# Designing a nanobody against a helix-turn-helix regulator

A negatively charged aspartate sits in a loop of our target, a helix-turn-helix transcriptional regulator from Bacteroidota. The site around it includes helices, strands and further loops. The binder is a nanobody, numbered sequentially along its chain rather than by an antibody convention.

Target sequence: MSAQLGNLEETILLLILILKDDDAYGVSIADAYLEKMNKTISIPAVHTVLKRLEDKGLVKSVLGDASPVRGGKRKRIYTVSKLGLSALNESKESRMMLWNMVPATSILK

Starting nanobody: QVQLVESGGGLVQAEGSLRLSCLVSGDASDALEMGWYRQAPGKQREFVARIVVDILISYADSVRGRFTISKDNSKKTLYLQMGSLQPEDTAVYYCRLIADEVYWGQGTQVTVSS

All structures and outcomes here are computed, and only experiments could confirm them. Each design mutates the incumbent, the best design so far, and is compared with it.

## 1. Position 33

Changing glutamate 33 to glutamine in the nanobody's CDR1 scores above the starting design and gives a new incumbent. Both side chains hydrogen-bond to Thr79, on a target strand. Glutamine does so without a charge, which may make it cheaper to bury.

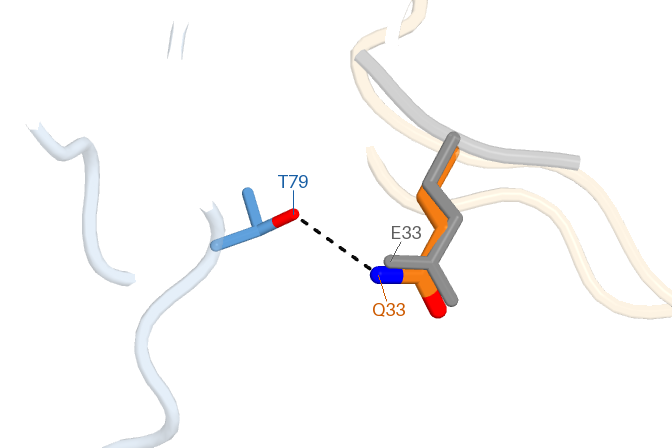
Glutamate 33 to glutamine beside Thr79, with the old side chain gray, the new one orange and the target's residues blue. Each close-up shows one of several predicted models, with close polar atoms joined by dashes; a bond that most other predictions lack is treated as absent in the text.

## 2. Positions 96, 99 and 100

Three CDR3 mutations, arginine 96 to tyrosine, alanine 99 to phenylalanine and aspartate 100 to tryptophan, together score far below the incumbent. No reliable pose emerges. Arg96 had formed a salt bridge with the target's Asp23, while the other two only grazed its Val62. Lost charge and added bulk are both plausible causes.

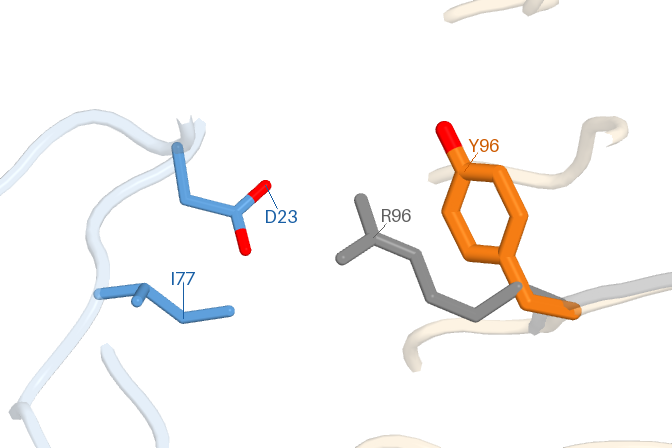
Arginine 96 to tyrosine near the target's Asp23 and Ile77, overlaid on the earlier pose.

## 3. Positions 52, 101 and 102

This design combines valine 52 to isoleucine in CDR2 with glutamate 101 to arginine and valine 102 to leucine in CDR3. It scores above the incumbent, and all three are carried forward.

The mutated residues touch the target only lightly, before and after, although Ile52 now also reaches its Leu17. In the nanobody framework, Arg45 gains a salt bridge and Trp104 gains packing, both with the target's Asp65. We cannot credit any single mutation.

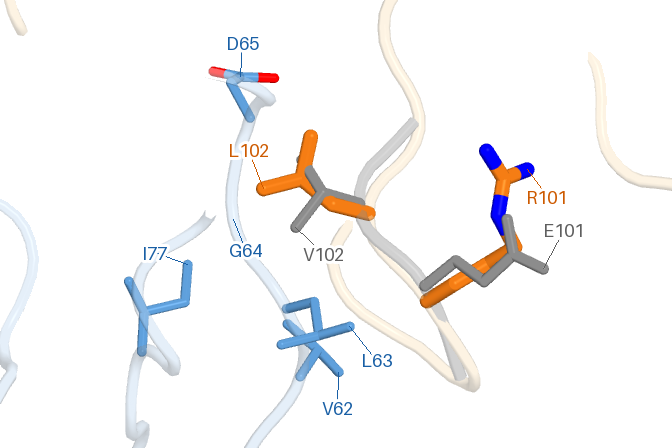
Valine 102 to leucine and glutamate 101 to arginine beside target residues Val62 to Asp65 and Ile77.

## 4. Position 102

Reverting leucine 102 to valine scores level with the incumbent, so leucine stays. Either residue skims the target from Val62 to Asp65. The nanobody's Arg45 salt bridge disappears at no evident cost. The previous gain therefore probably owes more to Ile52, Arg101 or both.

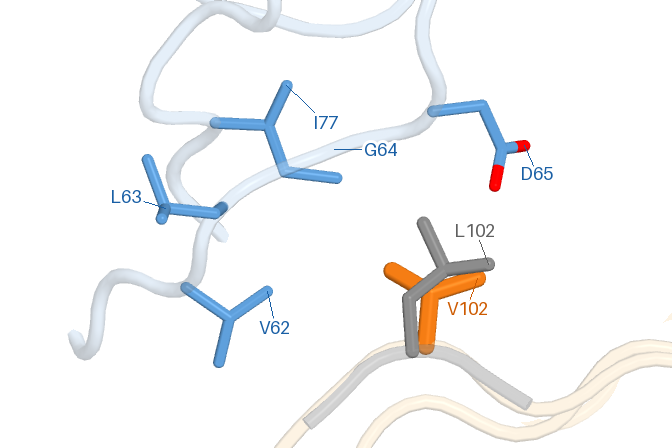
Leucine 102 to valine beside target residues Val62 to Asp65 and Ile77.

## 5. Position 33

With glutamine 33 to serine, the design scores below the incumbent. The hydrogen bond to the target's Thr79 gives way to a faint touch, and the nanobody's Arg45 bridge goes too. Serine is polar, but probably too short to reach its partner.

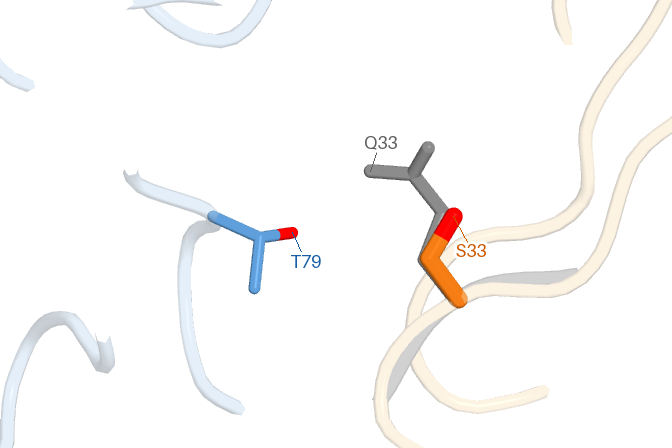
Glutamine 33 to serine beside the target's Thr79.

## 6. Positions 32, 55 and 99

Together, leucine 32 to isoleucine, isoleucine 55 to phenylalanine and alanine 99 to proline score far below the incumbent. The complex cannot be placed with confidence. Leu32 had rested against the target's Lys60 and Thr79, and Ile55 against its Leu85. Reshaping either contact could be responsible, as could constraining CDR3 with proline.

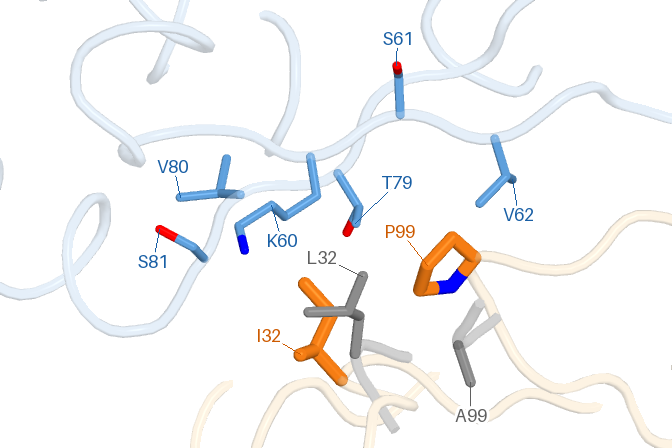
Leucine 32 to isoleucine and alanine 99 to proline near the target's Lys60, Val62 and Thr79, overlaid on the earlier pose.

## 7. Position 56

Mutating leucine 56 to tryptophan in CDR2 ties with the incumbent and is not kept. The large ring lies against Leu17, on a target helix, as leucine did. There seems to be room for bulk here, but no reward for it.

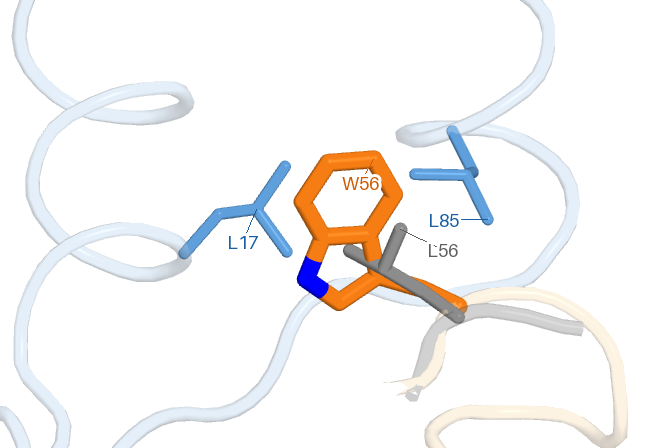
Leucine 56 to tryptophan beside the target's Leu17 and Leu85.

## 8. Position 96

On its own, arginine 96 to phenylalanine scores far below the incumbent. The salt bridge to the target's Asp23 vanishes, and the ring finds no stable contact. The nanobody's Tyr37 picks up a hydrogen bond to Asp23, and its Leu32 and Phe47 add packing, but these apparently cannot replace the charge pair.

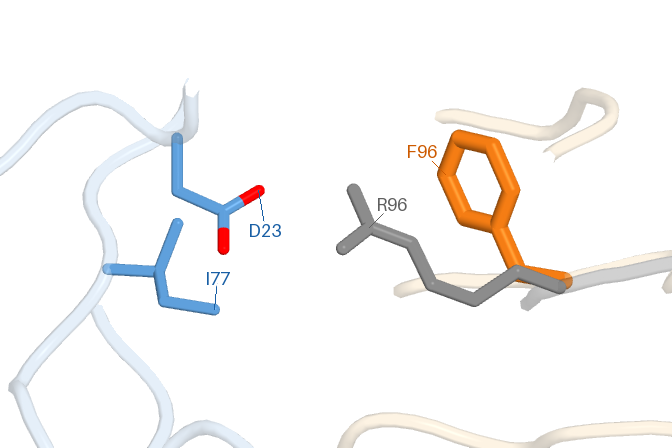
Arginine 96 to phenylalanine near the target's Asp23 and Ile77.

## 9. Position 96

The design with arginine 96 to threonine scores below the incumbent. Thr96 makes no lasting contact, so the bridge to the target's Asp23 is again missing. Framework contacts also rearrange, and the nanobody's Asp61 loses its salt bridge with the target's Lys20. Since both an aromatic and a small polar residue fall short, position 96 probably needs arginine's charge and reach.

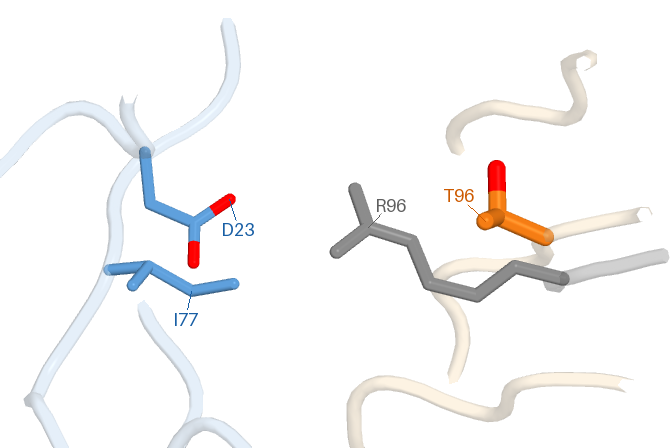
Arginine 96 to threonine near the target's Asp23 and Ile77.

## 10. Position 56

Changing leucine 56 to threonine scores about even with the incumbent, which stays. The smaller, more polar side chain still meets the target's Leu17, so this contact seems not to need a large hydrophobic residue.

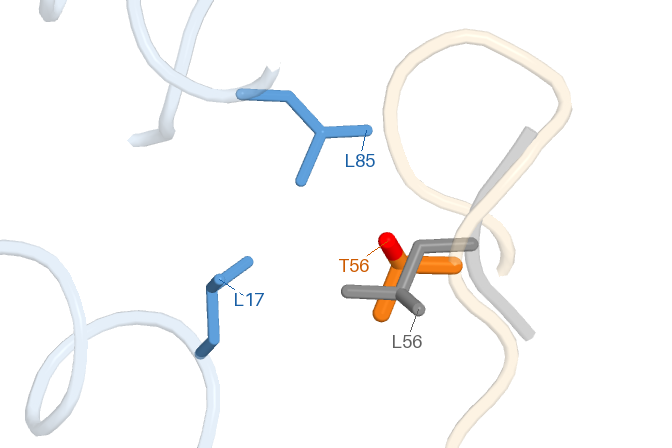
Leucine 56 to threonine beside the target's Leu17 and Leu85.

## 11. Position 56

For leucine 56 to isoleucine, the result is neither above nor below the incumbent, and leucine remains. The packing moves from the target's Leu17 to its Leu85, while the nanobody's Arg50 gains a hydrogen bond to the backbone of target Lys20. An added contact does not guarantee a better design.

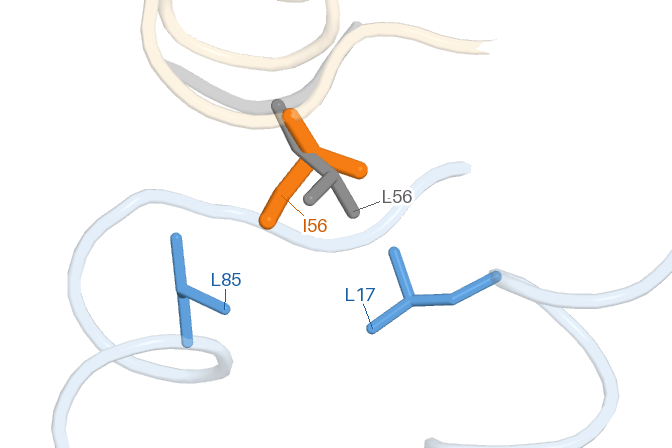
Leucine 56 to isoleucine beside the target's Leu17 and Leu85.

## 12. Position 98

In CDR3, isoleucine 98 to threonine scores far below the incumbent. Threonine still sits against Val62, on a target strand, so the contacts alone do not explain a drop this large. The nanobody's Arg45 bridge is lost, but design 4 tolerated that. More likely, a smaller side chain bearing a hydroxyl is a poor cover for nonpolar valine.

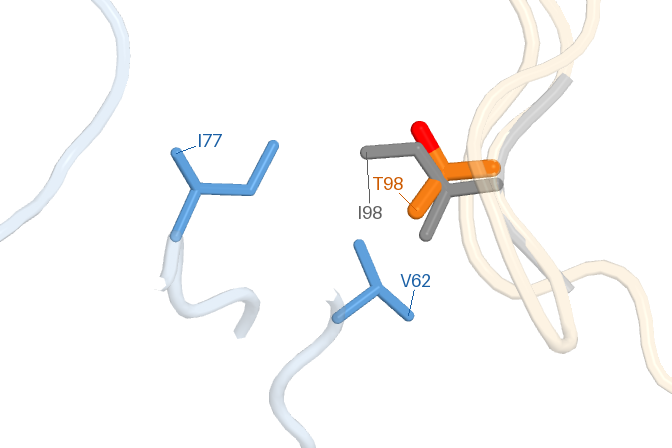
Isoleucine 98 to threonine beside the target's Val62 and Ile77.

## 13. Positions 50, 98 and 99

Combining arginine 50 to lysine, isoleucine 98 to valine and alanine 99 to asparagine scores below the incumbent. Arg50, in CDR2, had hydrogen-bonded to the backbone of the target's Leu19, which lysine merely brushes. Val98 retains little of the packing on the target's Val62, and Asn99 remains peripheral. Either weakened contact could contribute, but their effects cannot be separated.

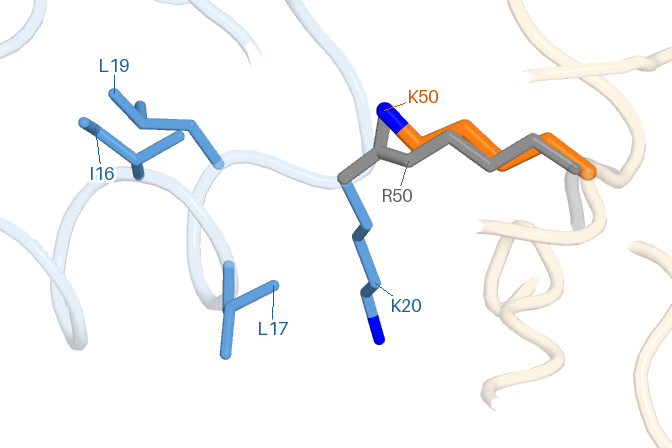
Arginine 50 to lysine beside the target's Ile16, Leu17, Leu19 and Lys20.

## 14. Position 56

The mutation leucine 56 to tyrosine scores on a par with the incumbent and is set aside. Tyrosine gives up the packing on the target's Leu17 and only grazes its Leu85. The nanobody's Arg45 bridge also drops out. Position 56 appears to contribute little that depends on its side chain.

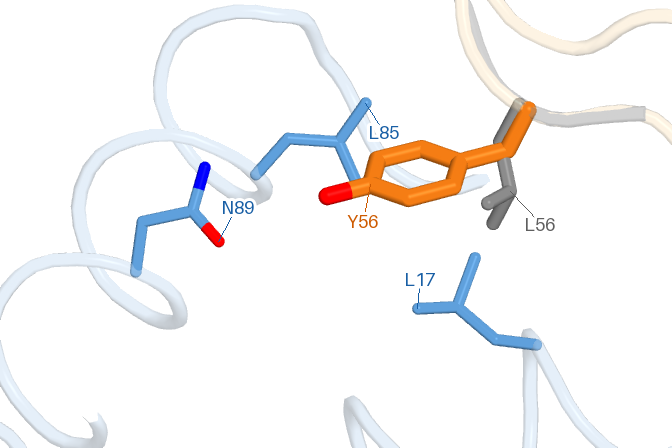
Leucine 56 to tyrosine near the target's Leu17, Leu85 and Asn89.

## 15. Position 53

Shortening valine 53 to alanine in CDR2 scores above the incumbent and replaces it. Valine lay against the target's Ser81 and Lys82, where a helix begins, whereas alanine packs against Lys82 alone. Losing a contact does not itself explain the gain, but the smaller residue may relieve crowding.

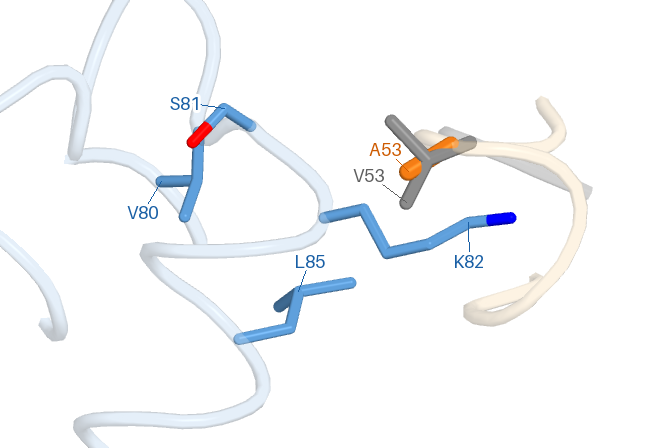
Valine 53 to alanine beside the target's Val80, Ser81, Lys82 and Leu85.

## 16. Position 98

With isoleucine 98 to leucine, the design scores below the incumbent. Leucine keeps the contact with the target's Val62 and adds one with Thr79, while the nanobody's Arg50 trades a backbone hydrogen bond from target Leu17 to Lys20. The two isomers are similarly hydrophobic, so shape probably matters as well as polarity.

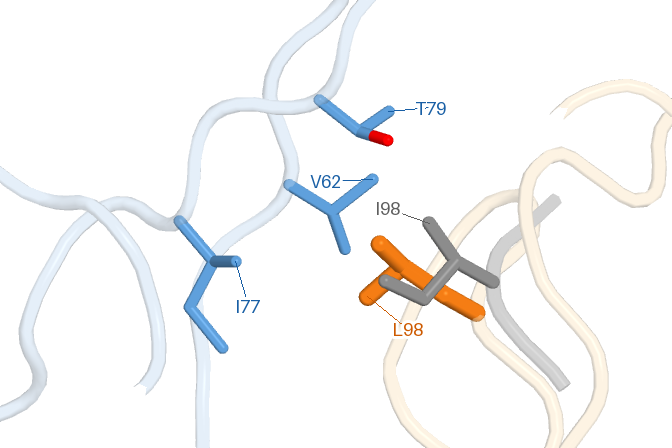
Isoleucine 98 to leucine beside the target's Val62, Ile77 and Thr79.

## What this target wants

The best design overall is design 15, which carries Gln33, Ile52, Ala53, Arg101 and Leu102. It scores far above the starting nanobody, and its interface is predicted with confidence.

Final nanobody: QVQLVESGGGLVQAEGSLRLSCLVSGDASDALQMGWYRQAPGKQREFVARIIADILISYADSVRGRFTISKDNSKKTLYLQMGSLQPEDTAVYYCRLIADRLYWGQGTQVTVSS

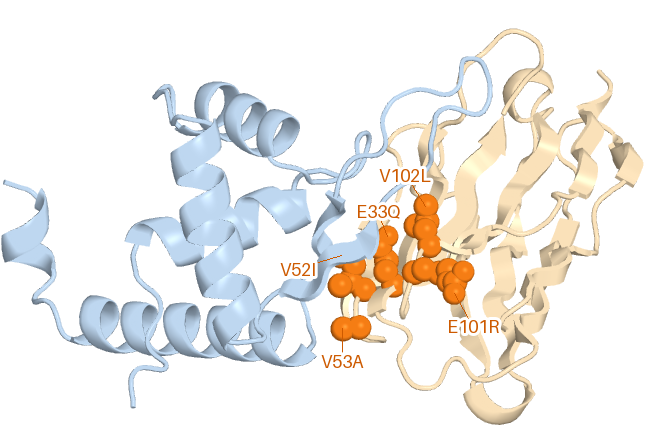
The final complex, with the target pale blue, the nanobody pale orange and the side chains that differ from the start as orange spheres.

The predictions favor arginine at nanobody position 96, paired with the target's Asp23, and isoleucine at 98, fitted against its Val62. They also favor glutamine at 33, neutral and long enough to hydrogen-bond to the target's Thr79, and a small alanine at 53, beside its Lys82.

Other contacts complete the modelled interface, though none is tested alone. The nanobody's Arg50 bonds to the target backbone at Leu17 and Leu19, its Asp61 pairs with Lys20, and its Trp104 meets Asp65. Its hydrophobic Leu32 covers the target's Lys60 and Thr79, and its Ile55 covers Lys82 and Leu85. Nanobody position 56 accepts varied side chains, and 102 takes valine or leucine.

For predicted binding, avoid removing the charge at 96, shortening 33 to serine, or replacing Ile98 with a polar residue or even its isomer leucine.